Side-chain replacements in a minibinder against Brachionus ferritin

The target is ferritin from Brachionus: MASMNQSAEELLGQLVNHLMSLEHKCKSMASYFRNNYQEKYGIADFYAWCAQDLDKCVEHVTDYMKKSGTQVQLKEIERPFTEIYGEPIESLEYILKEDKCLSHLMHDIHEWANAKGDTGLKDFMHNEMIGPMSAWNEQIAEMIEKLHKANATQNLNELDKTFKSEISLIKQLREKKLI

The starting minibinder is: MRRSVEELIRAFRATGSYAEPLRIIIRGVDKERLSREELRRVYEEMKSAPYYEVYYEDFEEEFERAEEILSE

A model of the two together, with the target as the first chain:
Amino acid sequence: MASMNQSAEELLGQLVNHLMSLEHKCKSMASYFRNNYQEKYGIADFYAWCAQDLDKCVEHVTDYMKKSGTQVQLKEIERPFTEIYGEPIESLEYILKEDKCLSHLMHDIHEWANAKGDTGLKDFMHNEMIGPMSAWNEQIAEMIEKLHKANATQNLNELDKTFKSEISLIKQLREKKLI
Amino acid sequence: MRRSVEELIRAFRATGSYAEPLRIIIRGVDKERLSREELRRVYEEMKSAPYYEVYYEDFEEEFERAEEILSE
Repeated sequence: MASMNQSAEELLGQLVNHLMSLEHKCKSMASYFRNNYQEKYGIADFYAWCAQDLDKCVEHVTDYMKKSGTQVQLKEIERPFTEIYGEPIESLEYILKEDKCLSHLMHDIHEWANAKGDTGLKDFMHNEMIGPMSAWNEQIAEMIEKLHKANATQNLNELDKTFKSEISLIKQLREKKLI
Repeated sequence: MRRSVEELIRAFRATGSYAEPLRIIIRGVDKERLSREELRRVYEEMKSAPYYEVYYEDFEEEFERAEEILSE
């Protein structure tokens, strides 16, 4: 998607679009799992929390755009195409795939900035976006692995405990800026 | 509830995310959402986008599954 013919406004706009779209999806997931699982696994509350975190990410990118003189054009984002997200582990695998798409876009922007000699944007992407996103992706992938192992025991109490402990860990790490 | 394929293509173009359209293809072919022909249009849009080969490595199982579904 990134090319030498694109502008910082276009690339950062696409990043904001993706973050806002994912925020909408997390809100939709929170509602879906509240309706289908209520307080089980802590999954509905987790996606509500993810939506709040994504809103902060949008603000972080738009704040950078304003400070760097890049015009912010907020667009109406399409609603999630579906409101059915399957089982809780399946939904986490989907979110990880979305997060990997975000990572690719962030790397594209970083490489574009490097090629253009835009050191401000290059450093912003590297330090504020790519690093935290990579750490987040690793943590979510590890969580999914542990959940699959717990699920294989067919012990619903163990699965529920694993969900809640992994969600708590990820939130704690994120809030402490360790991911 | 039938949605238009143009909505999904617009979302893909706006975000660059392969995750949503692949998920829709894999989960949605037998639903009232989109026809197989409409889903094939989405798939061709994804394949024509820049950096498809990079995304293919991260989504290999999804792309393989989508191709199986769309070739039936």

All structures and outcomes here come from computational predictions of the binding interface, not from measurements.

1. The variant p.Ala19Asn, p.Arg23Lys, p.Tyr51Asn is computed to be unfavorable, so the starting design remains the template, the best design so far. Both asparagines add hydrogen bonds to the target, Asn19 to the Tyr94 backbone and Asn51 to Asp108 and the Met1 backbone. Lys23, however, loses arginine's hydrogen bond to the backbone of target Ile84, and packing on target His18 and Lys25 goes too. These losses may outweigh the new bonds.

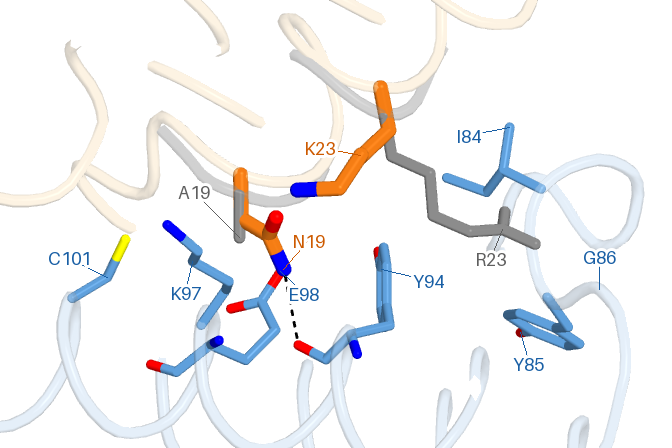
p.Ala19Asn and p.Arg23Lys near target Ile84, Tyr94 and Glu98, with old side chains gray, new ones orange and target residues blue. The close-ups each come from a single predicted structure, whose polar contacts are dashed; only those that persist from model to model count as bonds in the text.

2. Combining p.Glu20Ala, p.Arg23Ala and p.Tyr51Ser is predicted to be deleterious. Both alanines rest against target Tyr94, but a methyl group cannot replace Glu20's salt bridge to target Lys25 or the hydrogen bonds to the target backbone at Phe81 and Ile84. Ser51 only grazes target Met1, whereas tyrosine also reaches Ala2 and Asp108. The template is unchanged.

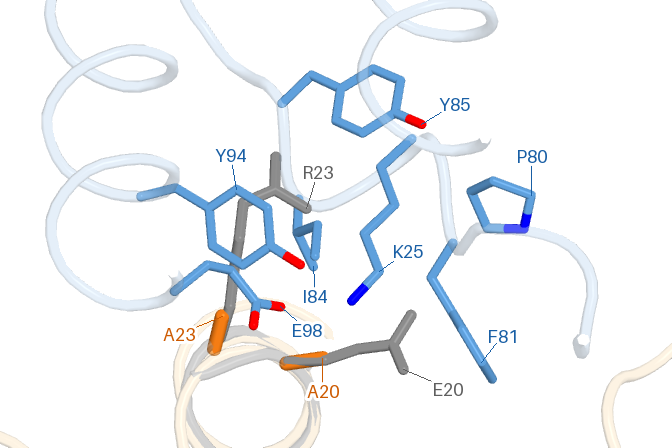
p.Glu20Ala and p.Arg23Ala, with target Lys25, Phe81, Ile84 and Tyr94.

3. With p.Arg10Lys and p.Leu34Glu, the design is expected to be a much weaker binder. Lys10 keeps the salt bridge to target Glu78, which gains another from binder Arg3 but loses contact with binder Ala11. Glu34 still lies against target Phe81. A carboxylate in place of leucine beside an aromatic ring is a plausible cost, though the replacements are not tested separately. Neither is kept.

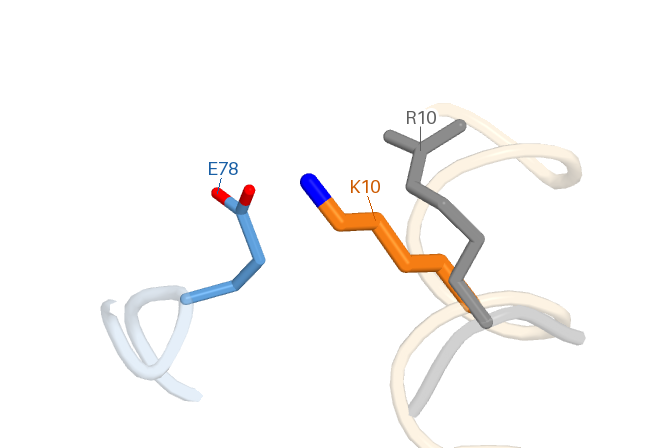
p.Arg10Lys beside target Glu78.

4. The pair p.Ala11Tyr and p.Arg27Tyr is computed to be strongly unfavorable and is dropped. In helix 1, Tyr11 trades alanine's packing on target Glu78 for hydrogen bonds to target Ser21 and Glu98. In helix 2, Tyr27 gives up the salt bridge to target Glu90. Binder Glu20 also ends up near the like-charged target Glu98, so the added bulk may disturb the local fit.

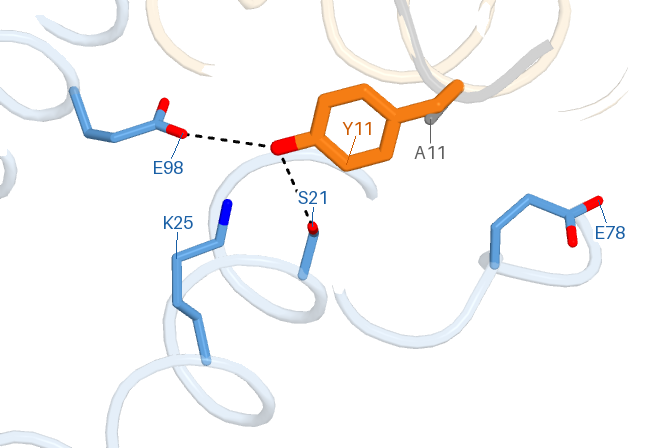
p.Ala11Tyr among target Ser21, Lys25, Glu78 and Glu98.

5. Together, p.Arg10Ala and p.Glu20Gln are predicted to be highly deleterious, and the template stands. No reliable binding pose emerges, so the new contacts are unknown. The old residues tie helix 1 to target Glu78 and helix 2 to target Lys25 through salt bridges, and neutralizing both probably removes charges that help position the binder.

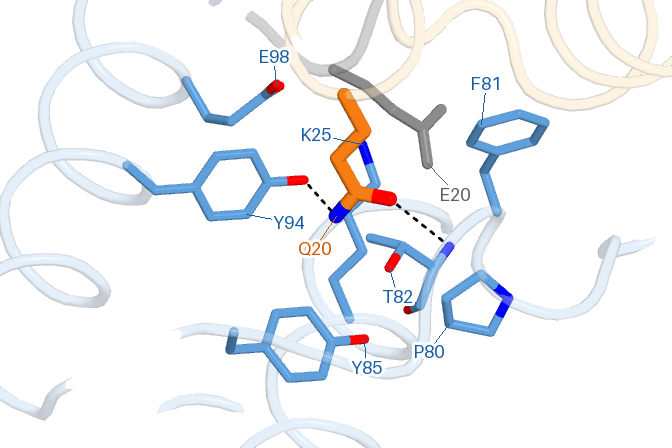
p.Glu20Gln, with target Lys25, Phe81 and Tyr94.

6. The variant p.Ala14Gln, p.Arg27Val is predicted to be beneficial and becomes the template. Binder Gln14 keeps the main-chain hydrogen bond to target Asn17, while its longer, polar side chain reaches the backbone of Glu76 and Glu78 in a target loop. Val27 forfeits the salt bridge to target Glu90 and has no stable partner. Elsewhere, binder Glu32 and Glu62 gain packing on target Phe81 and Lys97, respectively. The loop hydrogen bonds are a plausible source of the gain, but the result belongs to the pair.

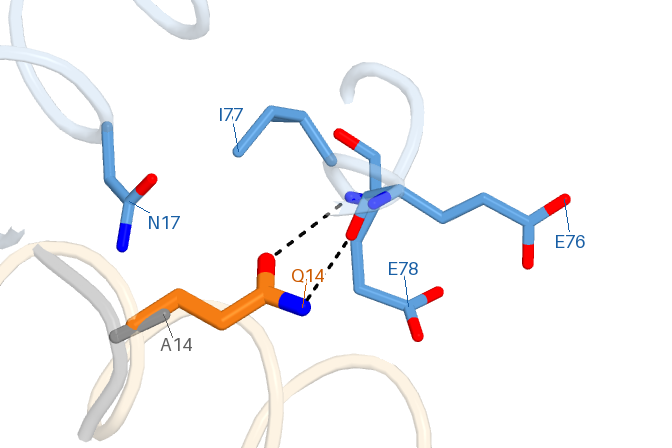
p.Ala14Gln beside target Asn17, Glu76, Ile77 and Glu78.

7. Introducing p.Glu20Lys, p.Arg23Ile and p.Tyr55Glu is computed to be very unfavorable, and none is retained. The binder cannot be placed with confidence, leaving only the old contacts to go on. Lys20 would face target Lys25 with a like charge, and the Ile23 side chain cannot hydrogen-bond to target Ile84. Glu55 removes the helix 4 ring that sits against target Cys101 and His104.

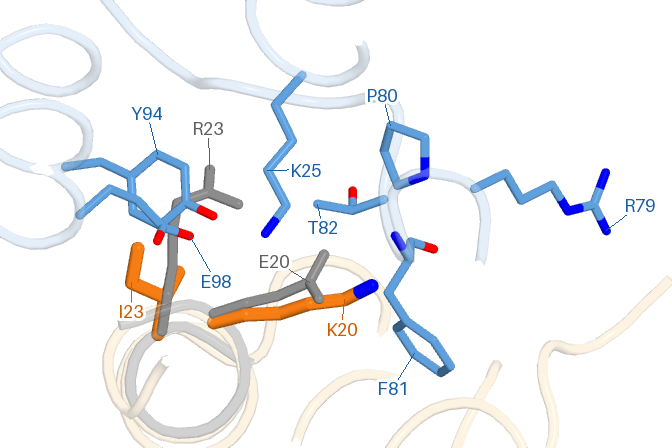
p.Glu20Lys and p.Arg23Ile laid onto the template's pose, near target Lys25, Phe81 and Tyr94.

8. The design carrying p.Glu20Lys, p.Ile24Met and p.Tyr55Arg is expected to be a far weaker binder and is discarded. Again there is no trustworthy pose. Both this variant and the previous one reverse the charge facing target Lys25 and remove binder Tyr55, so either change could be responsible. Flexible methionine may also fit target Phe81 and Thr82 less well than isoleucine.

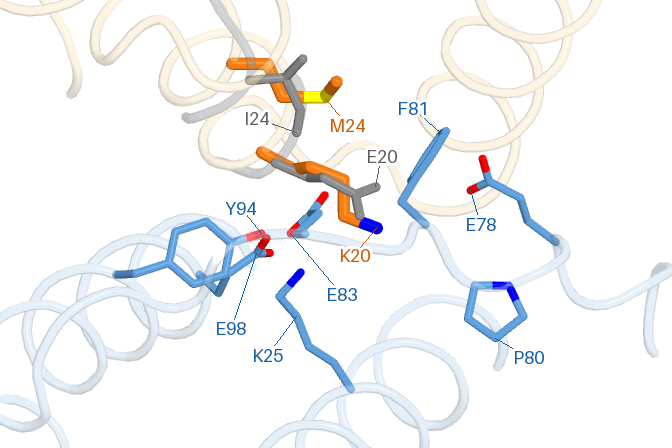
p.Glu20Lys and p.Ile24Met, with target Lys25, Phe81 and Glu83.

9. The replacements p.Arg10Phe, p.Gln14Arg and p.Ile24Lys are predicted to be severely deleterious, leaving the template as it is. The pose is too uncertain to read. Chemically, Phe10 cannot form a salt bridge with target Glu78, Arg14 may not reproduce glutamine's bonds to the target loop, and Lys24 brings a charge to a nonpolar contact with target Phe81.

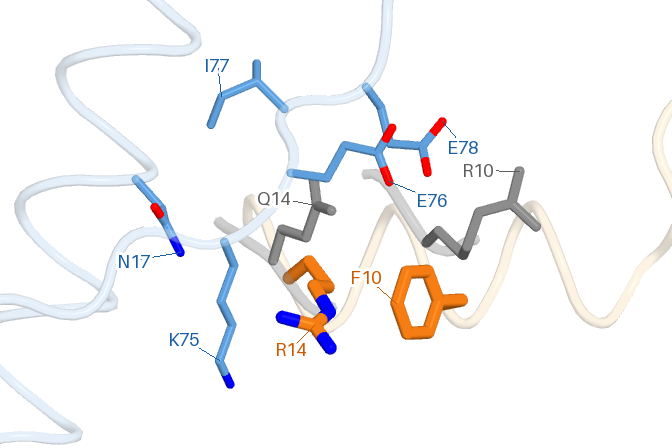
p.Gln14Arg and p.Arg10Phe, with target Asn17, Glu76 and Glu78.

10. Pairing p.Gln14Gly with p.Gly16Ser is computed to be strongly unfavorable, and neither carries forward. Gly14 retains the main-chain bond to target Asn17 but has no side chain to reach target Glu76 and Glu78. Ser16 gains a hydrogen bond to the target's own Gln14, apparently too little to compensate. Glycine may also loosen helix 1, and serine may restrict the following loop.

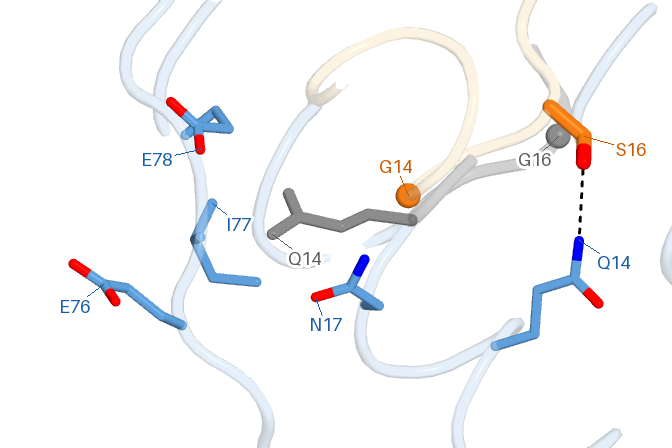
Binder p.Gln14Gly and p.Gly16Ser near target Gln14, Asn17, Glu76 and Glu78.

11. With p.Leu8Met, p.Glu32Asp and p.Leu34Gln, the variant is expected to be a weaker binder and is set aside. All three old side chains touch target Phe81, and none of the new ones holds a consistent target contact. Binder Ile24 picks up target Ile84, but the thinner cover around Phe81 probably matters more.

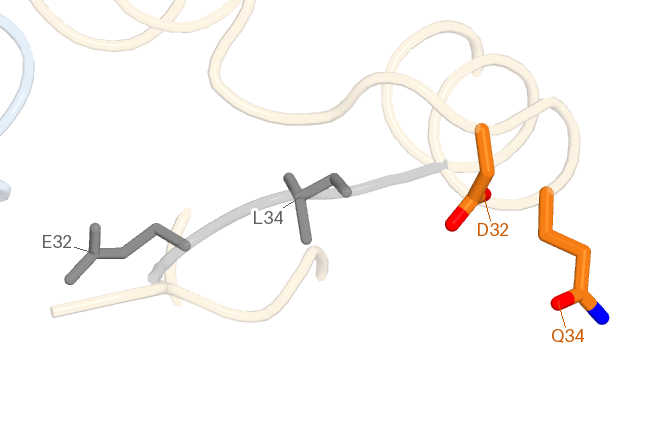
p.Glu32Asp and p.Leu34Gln, with the template laid onto the new pose and no target residue close enough to draw.

12. The combination of p.Arg3Glu and p.Ile24Leu is predicted to be deleterious, so the template stays. Arg3, in the binder's N-terminal loop, lies against target Arg79 and Phe81 and hydrogen-bonds to the backbone of Pro80 and Phe81. Glutamate might seem a better partner for Arg79, yet it makes no lasting contact. Leu24 keeps target Phe81 and exchanges Thr82 for Ile84, which makes position 3 the likelier cause.

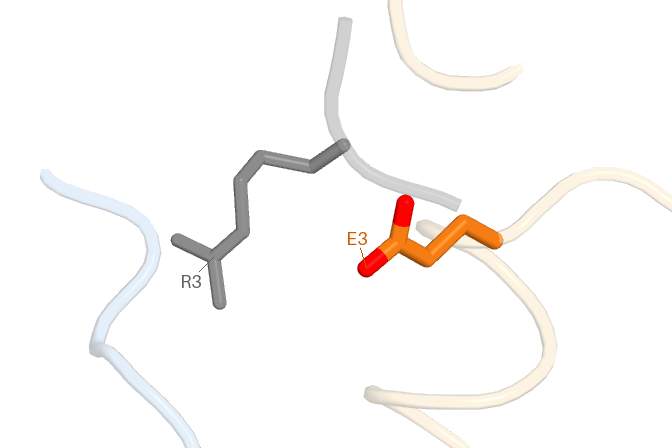
p.Arg3Glu, with the template superposed on the new pose and no target residue within drawing range.

13. The variant p.Leu8Met, p.Glu32Leu, p.Tyr51Lys is computed to be favorable, and all three replacements enter the template. Where Tyr51 only brushes target Met1, Lys51 packs against it and forms a salt bridge with target Asp108. Met8 touches target Phe81 this time, unlike in variant 11, and position 32 moves from target Phe81 and Thr82 to Glu83. Binder Arg3 and Glu7 gain salt bridges to target Glu83 and Arg79, respectively, while binder Gln14 gains target Ile77 and loses its bond to Asn17. Better charge pairing may explain the result, though no replacement is isolated.

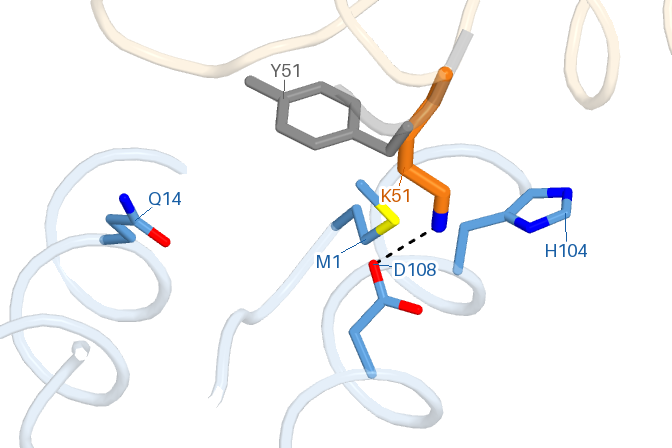
p.Tyr51Lys, with target Met1, His104 and Asp108.

14. Making p.Arg3Lys and p.Tyr55Trp is predicted to be highly deleterious, and both are dropped. Lys3 keeps the charge but none of arginine's contacts with target Arg79, Pro80, Phe81 and Glu83. This suggests that the flat guanidinium group, with its several hydrogen-bond donors, matters beyond its charge. The bulkier Trp55 stays on target His104 but loses Cys101.

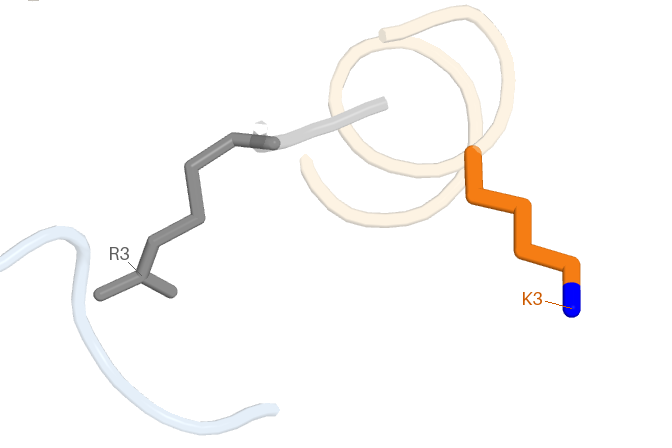
p.Arg3Lys, with the template laid onto the new pose and no target residue near enough to show.

15. The design with p.Arg3Leu, p.Arg10Gln and p.Leu32Glu is expected to be a much weaker binder and is not kept. Leu3 retains only the packing on target Phe81, Gln10 loses the salt bridge to target Glu78, and Glu32 leaves target Glu83. Binder Glu7 and Gln14 also lose their bonds to target Arg79 and Glu76, respectively, so the polar network along this loop appears to unravel.

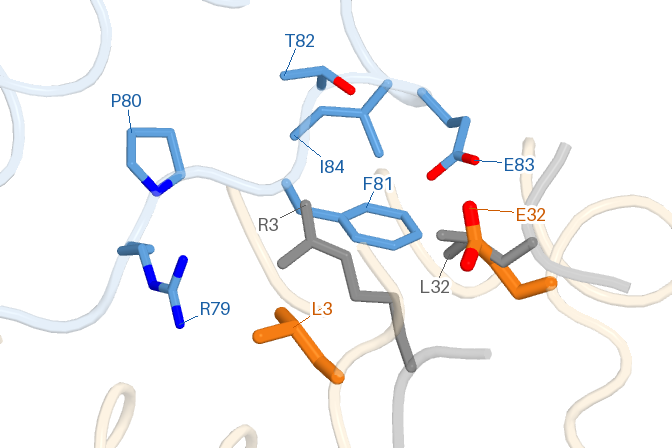
p.Arg3Leu and p.Leu32Glu along the target stretch from Arg79 to Ile84.

16. The set p.Arg10Lys, p.Ala11Gly and p.Tyr55Leu is computed to be very unfavorable, and the template holds. Lys10 preserves both packing and salt bridge with target Glu78, so its contacts do not explain the drop. Gly11 loses alanine's packing on target Phe81, scarcely reaches Glu78 and may destabilize helix 1. Leu55, like tryptophan, keeps target His104 but misses Cys101.

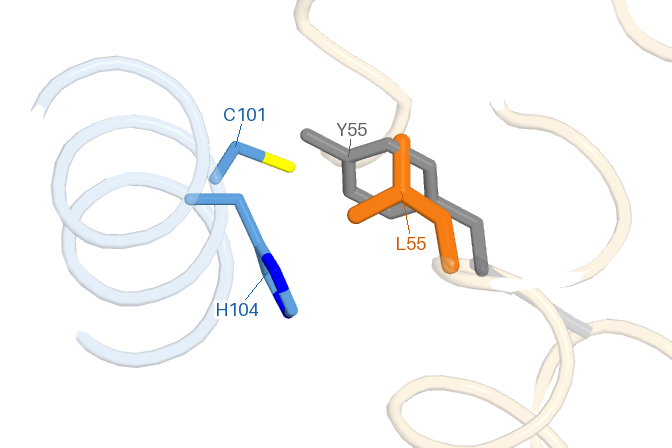
p.Tyr55Leu beside target Cys101 and His104.

The best design overall is variant 13, which carries p.Leu8Met, p.Ala14Gln, p.Arg27Val, p.Glu32Leu and p.Tyr51Lys. Its interface is confidently modelled, and it is expected to be a much stronger binder than the starting design.

Its sequence is: MRRSVEEMIRAFRQTGSYAEPLRIIIVGVDKLRLSREELRRVYEEMKSAPKYEVYYEDFEEEFERAEEILSE

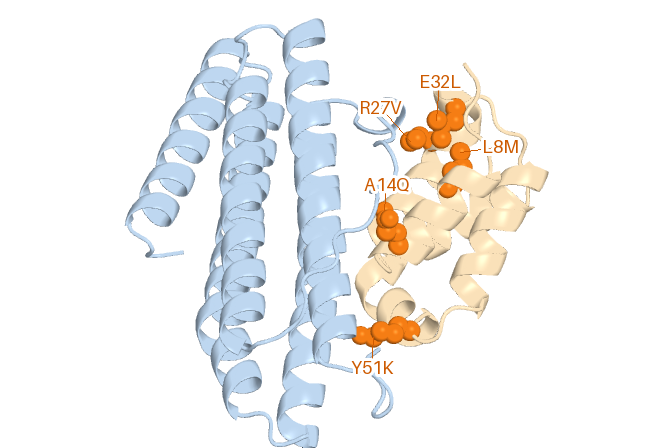
The whole final complex, with the target pale blue, the binder pale orange and side chains that differ from the start as orange spheres.

The predictions favor a binder that grips the target from Glu76 to Ile84 with both polar and nonpolar groups. Binder Arg3 and Gln14 hydrogen-bond to that backbone, while binder Arg3, Glu7 and Arg10 pair with target Glu83, Arg79 and Glu78, respectively. Nonpolar side chains, here binder Met8, Ala11 and Ile24, cover target Phe81, with binder Val27 on target Ile84 and Leu32 on Glu83.

Elsewhere they favor an acid at binder position 20 for target Lys25, arginine at 23 for target Ile84, Glu90 and Tyr94, lysine at 51 for target Asp108, and tyrosine at 55 to span target Cys101 and His104. Binder Asp58, Phe59 and Glu62 also contact that target helix, though they are never varied.

Every variant combines replacements, so these preferences are inferences. With that caveat, the predictions argue against neutralizing or reversing binder Glu20, putting glycine in helix 1 or a bulky ring at position 11, and making positions 24 or 34 polar. Even conservative swaps deserve caution, since every variant with lysine in place of binder Arg3, Arg10 or Arg23 is computed to be unfavorable.